The target, a PARP-type domain-containing protein from Candidatus Rokubacteria bacterium (possibly a single domain of it): MRLACVRSPVATCEATMNQESLRLLIRHKIQDGRLPHDSLTRVWSTASDGETCDACDTILAKDQMLMEGMTLAPGRKPLQLHVRCFQVWDHERRTA

The starting design, a helical minibinder of 81 residues: VSEAERRFFELLREFRRAHREFIENGYSEEDFEDLRRIYNRARRVFERLEREGRADNLREYYEDLEFIFRYAREDLEEARQ

Here is the predicted structure of the unmutated complex.
């Protein structure tokens, strides 16, 4: 167990994400149920109007393409993710 | 905003509309071919901008589009199983 890696958690880790930090955040959200483990039932692309990405919690830039998708859970709102975050989520859910 | 950059964003809007139709109509091959045509047009515009050294601020948009198109192809393949 390497305690040295956790001794300096950056308070803005989610705001200054590199690829590895994003991967770990998304894996954690899958494990604790904030992101689904199962695939989405319907996925489409749309243009952002200032939404917040459900994976990294940062704002989608205006006109940035996002992935929007329905979960299997009834009544849950669609997920909205950066395309890059969607790719990471799709990979992590398959390998978790 | 250059004419080619404006054209690229027009194609992104066309792609999003075609993608929604593909999903709403149940993942048909006909609707996928519409997506492919629009994607190929957008790719050609982006490649022209790359040759001109003018693609940097569009690269993230193009990479996102390429992923979305590849994901749509997987949707089609799953629907045909």
């Amino acid at each position: 167990m390497r305690l040295a890696c956790v001794r300096s958690p950056v308070a803005t880790c989610e705001a200054t994400m590199n690829q590895e930090s994003l991967r770990l955040l998304i894996r954690h959200k899958i494990q604790d149920g904030r992101l689904p483990h199962d695939s989405l039932t319907r996925v489409w692309s749309t243009a952002s109007d200032g939404e917040t990405c459900d994976a990294c919690d940062t704002i989608l830039a205006k006109d940035q393409m996002l992935m929007e998708g329905m979960t299997l859970a009834p009544g849950r709102k669609p997920l909205q993710l950066h395309v890059r975050c969607f790719q990471v989520w799709d990979h992590e859910r398959r390998t978790a | 905003v250059s004419e080619a950059e404006r054209r690229f964003f027009e194609l992104l809007r066309e792609f999003r509309r075609a993608h929604r139709e593909f999903i709403e109509n149940g993942y048909s091959e006909e609707d996928f071919e519409d997506l492919r045509r629009i994607y190929n047009r957008a790719r050609r515009v982006f490649e022209r901008l790359e040759r001109e050294g003018r693609a940097d601020n569009l690269r993230e948009y193009y990479e996102d589009l390429e992923f979305i198109f590849r994901y749509a192809r997987e949707d089609l393949e799953e629907a045909r199983q």

The site combined target strands, carrying T41 to A47 and D63, Q64, M65 and M67, with a helix bearing V83, F86 and Q87. Helix 1 of the binder lay along the strands through L12, R16, H19 and I23. Helix 3 covered a largely hydrophobic patch with F67, I68 and Y71, flanked by E60 and D64. Every structure and binding effect described here was predicted by computation, and none was measured. Each candidate was made from, and compared with, the best design so far, called the working design.

The first candidate carried I23K, replacing a helix 1 isoleucine that rested against the target's R42. Relative to the starting design, it was predicted to bind worse. The lysine lay against the target's W44 instead, and the binder's H19 lost a hydrogen bond to the backbone of target S45, although binder R16 gained a salt bridge with target D63. A positive charge probably made a poor neighbour for R42.

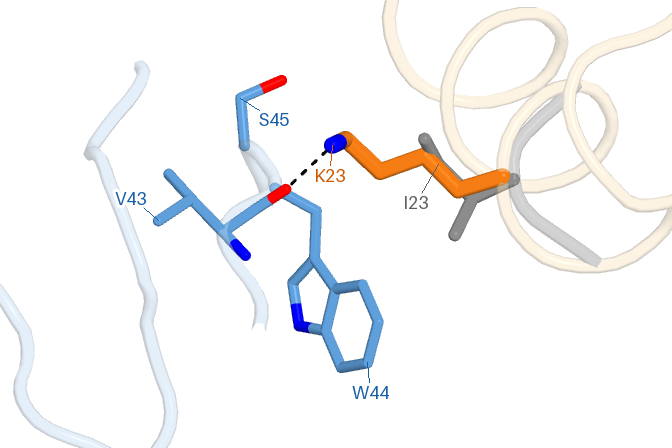
I23K beside the target's V43, W44 and S45, with the old side chain gray, the new one orange and target residues blue. The close-ups each come from a single predicted structure, whose polar contacts are dashed; a bond that most other predictions lack is treated as absent in the text.

Next came R20E, E63D and F67R. R20 had grazed the target's W44, E63 had no stable partner, and F67 had covered the target's V83, F86 and Q87. With these mutations, the binder was modelled to hold the target less firmly. It could not be placed reliably, so there were no new contacts to interpret. Losing the aromatic ring was a plausible cause, though this candidate could not separate the three changes.

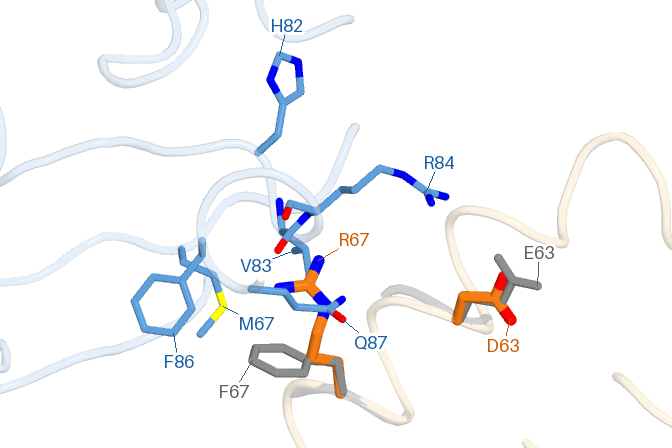
F67R and E63D, overlaid on the earlier pose, near the target's V83, F86 and Q87.

Another candidate combined L12I, R20V and Y27R. L12 had leaned on the target's M65, while R20 brushed W44 and the loop residue Y27 brushed T41 and R42. The predicted effect on binding was an impairment. I12 still met M65, V20 just reached the target's S45, and R27 found no lasting contact. The binder's H19 again lost its bond to the S45 backbone, which may have mattered, but no single mutation could be blamed.

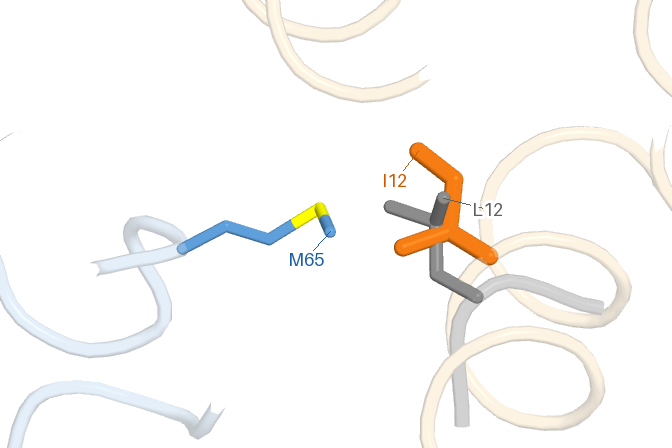
L12I next to the target's M65.

F67R was then tried alone, replacing the helix 3 ring that lay across the target's V83, F86 and Q87. Compared with the working design, still the starting sequence, it was expected to bind worse. Again no trustworthy arrangement of the complex emerged. This mutation was thus sufficient to do harm, probably because a flexible, charged arginine could not substitute for a flat ring on a mostly nonpolar surface.

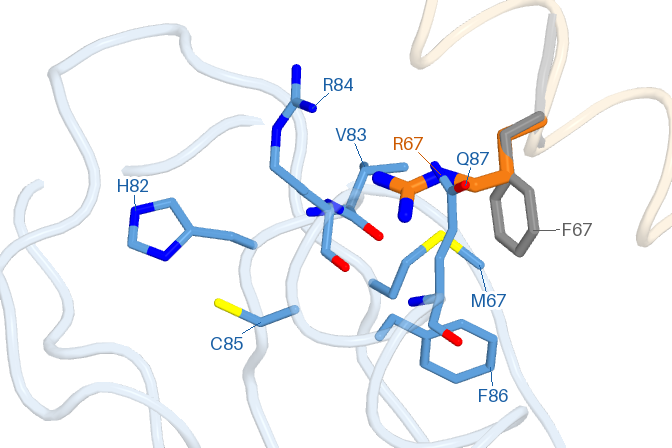
F67R, overlaid on the earlier pose, with the target's M67, V83, F86 and Q87.

R20V, I68L and D75M followed. R20 had skimmed the target's W44 and D75 had no regular contact, whereas I68 sat among the target's S45, M65, M67 and V83. The binder's predicted hold became far weaker, and its position on the target was uncertain. Leucine is as hydrophobic as isoleucine but branches differently, so a shape mismatch at 68 was possible, though the other mutations could have contributed.

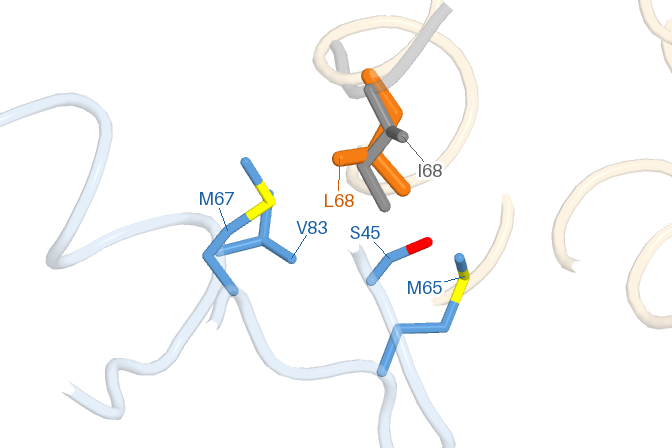
I68L among the target's S45, M65, M67 and V83.

I23V shortened by one carbon the helix 1 side chain that touched the target's R42. The computed result was a large improvement in binding, and this became the working design. Valine contacted both R42 and the neighbouring W44, while the binder's E60 lost its hydrogen bond to target Q64. The smaller, still nonpolar side chain may have let the helix settle better against the strand, although the contacts hardly explained so large a gain.

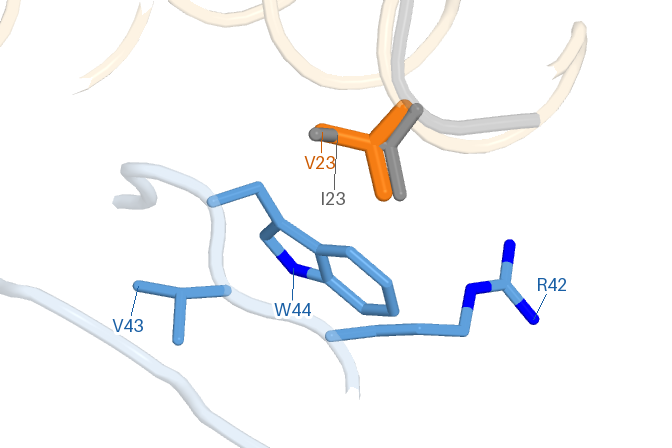
I23V beside the target's R42, V43 and W44.

I68D placed an acid where isoleucine had met the target's S45, M65, M67 and V83. Relative to the working design, it was predicted to bind far worse. No dependable binding position was found. Burying a carboxylate among methionines and a valine would strip away its water without offering an opposite charge, which was the likely penalty.

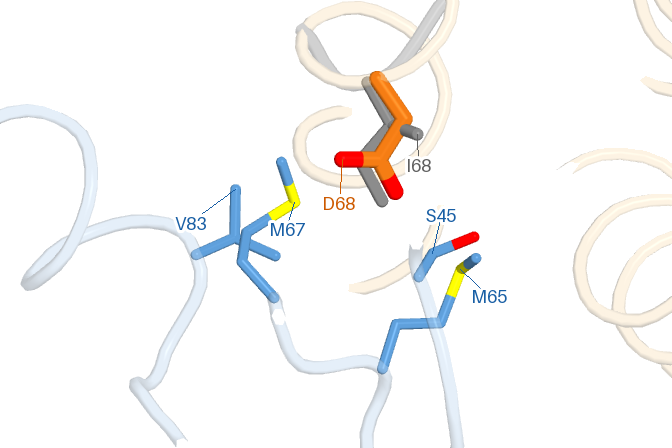
I68D, overlaid on the earlier pose, among the target's S45, M65, M67 and V83.

R80L changed a residue near the end of helix 3 that had no consistent contact with the target. With it, the modelled binder held on about as firmly, and the mutation was not kept. Leucine did not engage the target either, so the position was presumably too remote to matter.

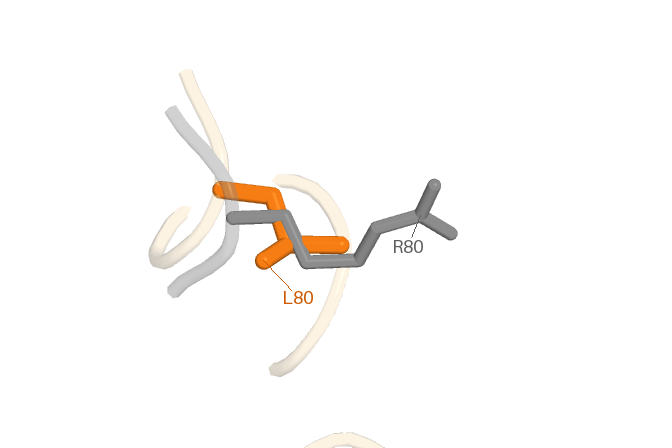
R80L, with no target residue close enough to be drawn.

R16L, H19V and Y61R came together. R16 had stretched over the target's S45, T46, A47 and M65. H19 had touched W44 and hydrogen-bonded to both the side chain and backbone of S45, and Y61 had grazed D63 and Q64. The prediction was an improvement in binding, and all three mutations entered the working design. L16 covered the same residues as the arginine, V19 gave up the hydrogen bonds, and R61 lightly met the target from K62 to M65. An uncharged residue at 16 or a positive charge near target D63 may have outweighed the lost bonds, but neither was tested alone.

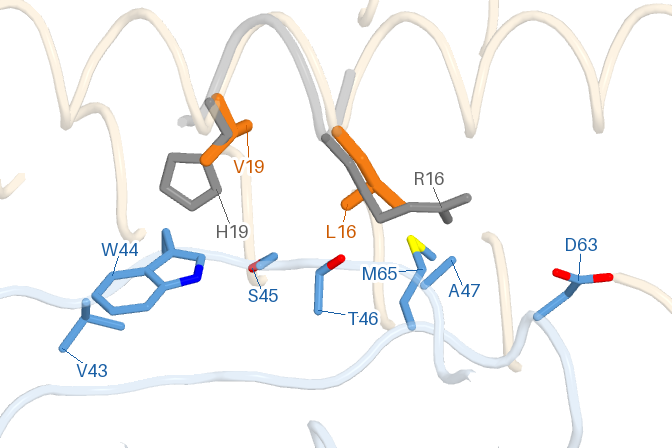
R16L and H19V along the target's W44, S45, T46, A47 and M65.

The next candidate carried R13K, L16A and V19H, all in helix 1. R13 had lacked a steady partner, L16 had covered the target's S45 to A47 and M65, and V19 had scarcely reached W44 and S45. Against the working design, it was predicted to bind better, and it took that design's place. K13 formed a salt bridge with target D63, A16 touched only T46, and the restored H19 recovered its contact with W44 and its bonds to S45. The binder's R61 also settled on target Q64, and I68 regained a contact with V83 lost in the previous step. The added polar pairings plausibly helped, though credit belonged to the set.

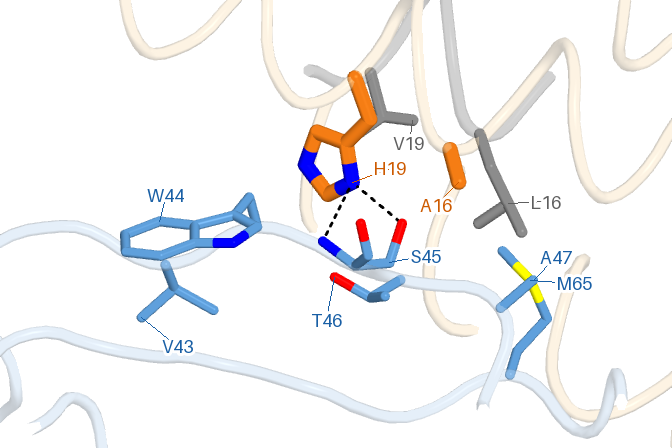
L16A and V19H with the target's W44, S45, T46 and M65.

Y27Q altered the loop tyrosine that skimmed the target's T41 and R42. For predicted binding it was a wash, and the tyrosine stayed. Glutamine made no stable contact, suggesting that the ring's glancing touch had contributed little.

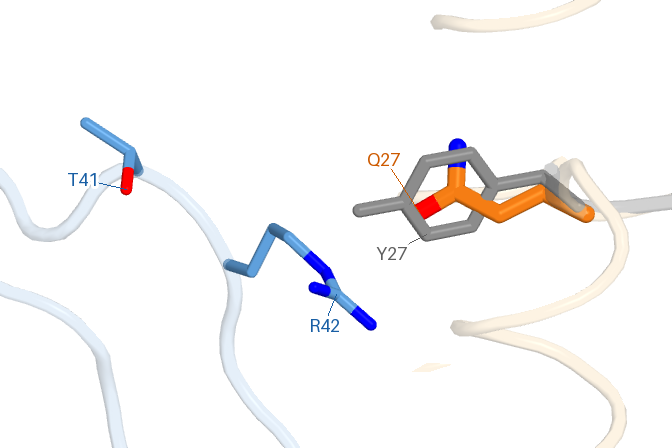
Y27Q near the target's T41 and R42.

H19F, Y27S and F67H replaced the histidine bonded to target S45, the same loop tyrosine, and the ring on target V83, F86 and Q87. The candidate was computed to hold the target far less firmly. F19 touched S45 without hydrogen bonding, and S27 had no settled partner. H67 kept V83 and bonded to Q87 but lost F86, while the binder's V23 came away from R42 and W44. Both helices were probably seated less well, one with a bulkier ring and the other with a more polar one.

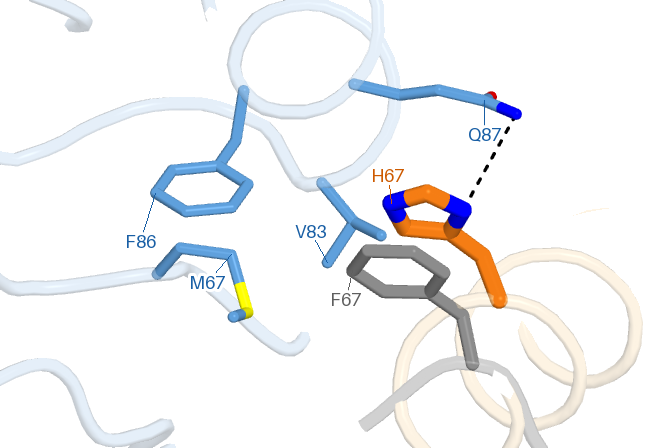
F67H against the target's M67, V83, F86 and Q87.

L12I, D64S and Y71I were tried next. On the target, L12 had met M65, D64 had met V83, and Y71 had spanned V43 and F86. The expected effect was a large impairment of binding. I12 and S64 kept those partners, with S64 adding M65, but I71 no longer engaged the target, and the binder's V23 and I68 also lost contacts. Isoleucine may have lacked the reach of the tyrosine ring, although that change was not isolated.

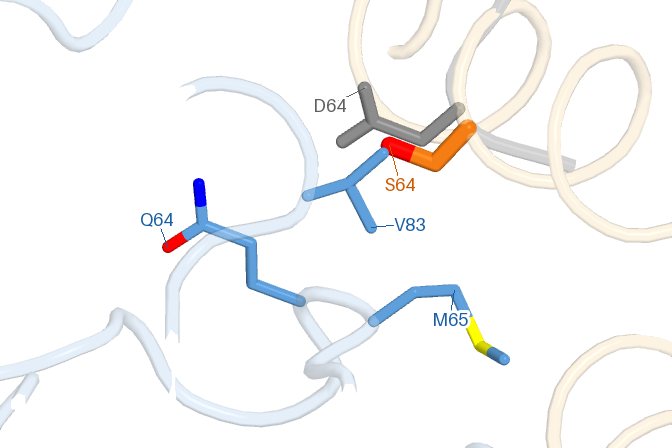
D64S near the target's Q64, M65 and V83.

F15V, H19E and E60D changed a ring that brushed the target's S45 and M65, the histidine on W44 and S45, and an acid that grazed Q64. Relative to the working design, predicted binding was worse. E19 reproduced the histidine's hydrogen bonds, but V15 and D60 fell out of contact. The binder's A16 lost target T46, and I68 lost M67 and V83. Keeping the bonds to S45 was apparently not enough when the surrounding packing loosened.

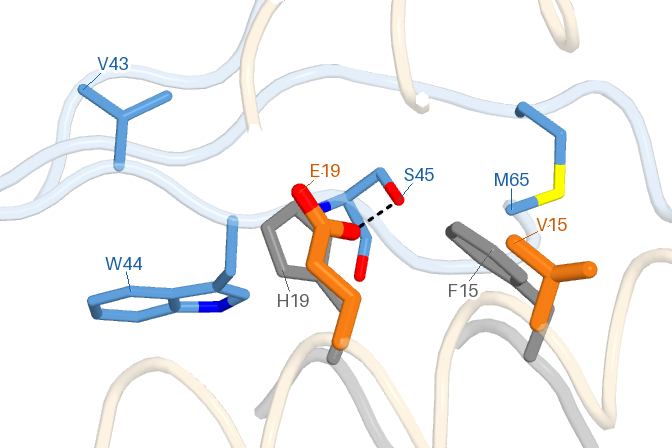
H19E and F15V beside the target's W44, S45 and M65.

D64S was then made alone, at the helix 3 aspartate resting on the target's V83. The binder was predicted to hold about as firmly, so the aspartate remained. Serine kept the V83 contact. The binder's E60 and R61 gained hydrogen bonds to target Q64 and the K62 backbone respectively, while V23 lost W44. This tolerance suggested that the earlier loss with L12I, D64S and Y71I owed more to the other two mutations.

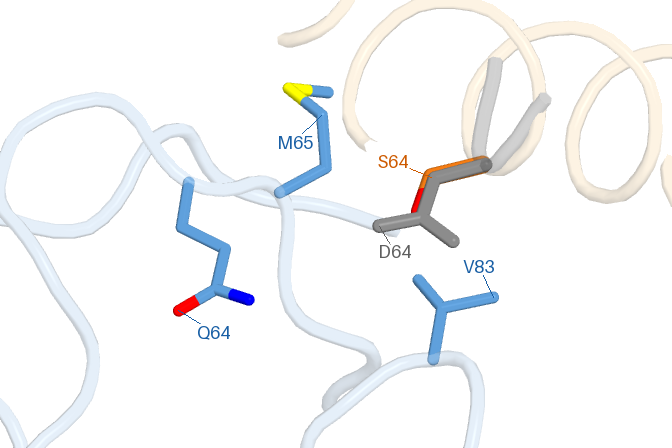
D64S with the target's Q64, M65 and V83.

A16V, I68F and Y71D replaced the alanine on target T46, the isoleucine amid S45, M65, M67 and V83, and the tyrosine across V43 and F86. A large impairment of binding was predicted. V16 added target M65 and F68 added L66, but D71 hardly reached V43, and the binder's L12 and V23 lost M65 and R42 respectively. Extra bulk may have displaced helix 1, and an acid at 71 probably suited the nonpolar patch poorly.

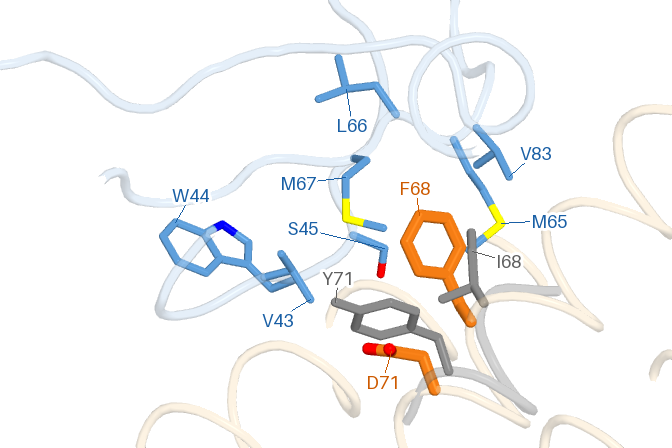
I68F and Y71D near the target's V43, M65, L66, M67 and V83.

A16K, E33R and R80L changed the alanine touching target T46, along with residues in helices 2 and 3 that had no regular target contact. Compared with the working design, this candidate was expected to bind far worse. K16 spread over the target's S45 to A47 and M65, while R33 and L80 stayed unengaged. The binder lost the K13 salt bridge, the L12 contact with M65 and the R61 contact with Q64. Since R80L had earlier been neutral, crowding of K13 by another lysine was a reasonable suspicion, though E33R could not be excluded.

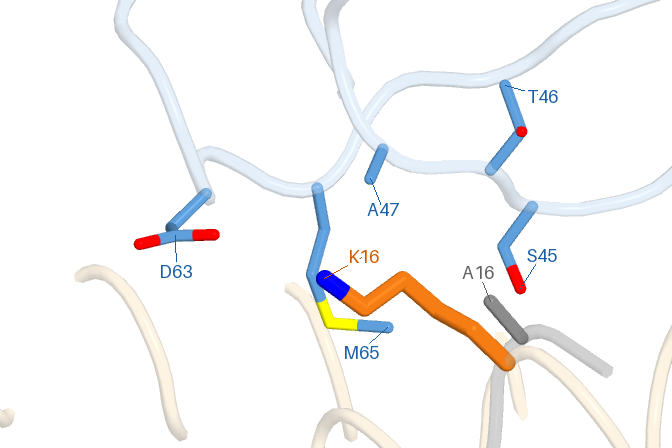
A16K beside the target's S45, T46, A47, D63 and M65.

H19R, R20T and I68N replaced the histidine bonded to target S45, an arginine now lying on W44, and the isoleucine on S45, M65, M67 and V83. With them, the modelled binder held the target far less firmly. Each new residue made a hydrogen bond to the target: R19 to the V43 backbone, T20 to the S45 backbone, and N68 to S45. N68 no longer touched V83, however, and the new bonds probably could not repay the cost of putting a polar amide against the methionines or of losing the histidine.

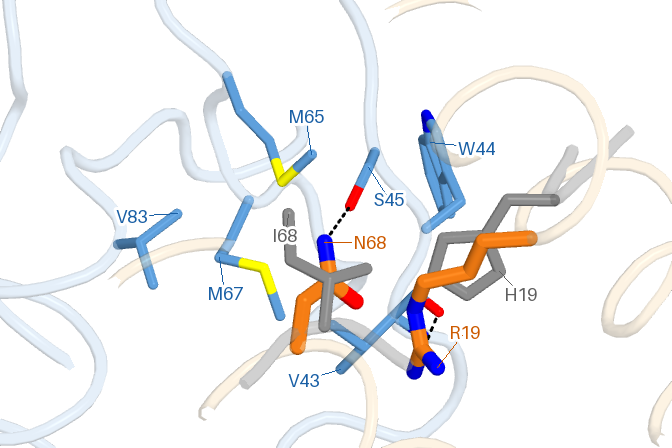
I68N and H19R with the target's V43, W44, S45, M65, M67 and V83.

The best design overall carried R13K, R16A, I23V and Y61R. It had a confidently modelled interface and was predicted to bind far better than the start.

Its sequence: VSEAERRFFELLKEFARAHREFVENGYSEEDFEDLRRIYNRARRVFERLEREGRADNLRERYEDLEFIFRYAREDLEEARQ

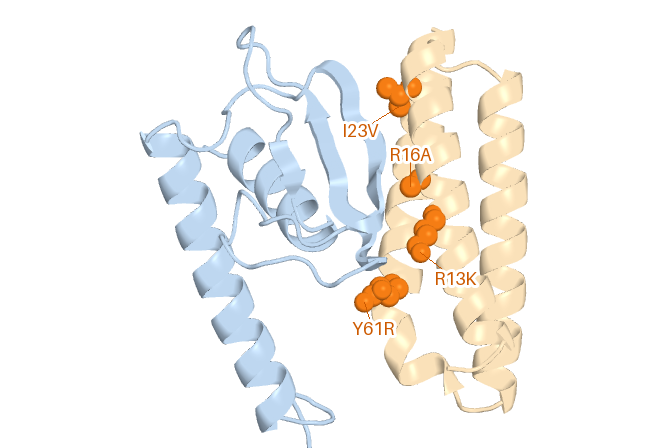
The whole final complex, with the target pale blue, the binder pale orange and the side chains that differ from the start as orange spheres.

Taken together, the predictions favored a hydrophobic centre on binder helix 3: F67 over the target's V83, F86 and Q87, I68 among S45, M65, M67 and V83, and Y71 across V43 and F86. Arginine at 67 and aspartate at 68 each hurt predicted binding alone. Every other replacement at these three positions also fared poorly, though always alongside other mutations.

On helix 1, the clearest preference was for a small, nonpolar valine at 23, against the target's R42 and W44, with lysine there to be avoided. Combined mutations lent weaker support to leucine at 12 on target M65, lysine at 13 paired with D63, alanine at 16 on T46 and histidine at 19 bonded to S45, as well as to arginine at 61 on helix 3, near Q64. Binder positions 27, 64 and 80 tolerated the single changes tried. Above all, the predictions favored keeping the nonpolar packing intact over trading it for charges or additional hydrogen bonds.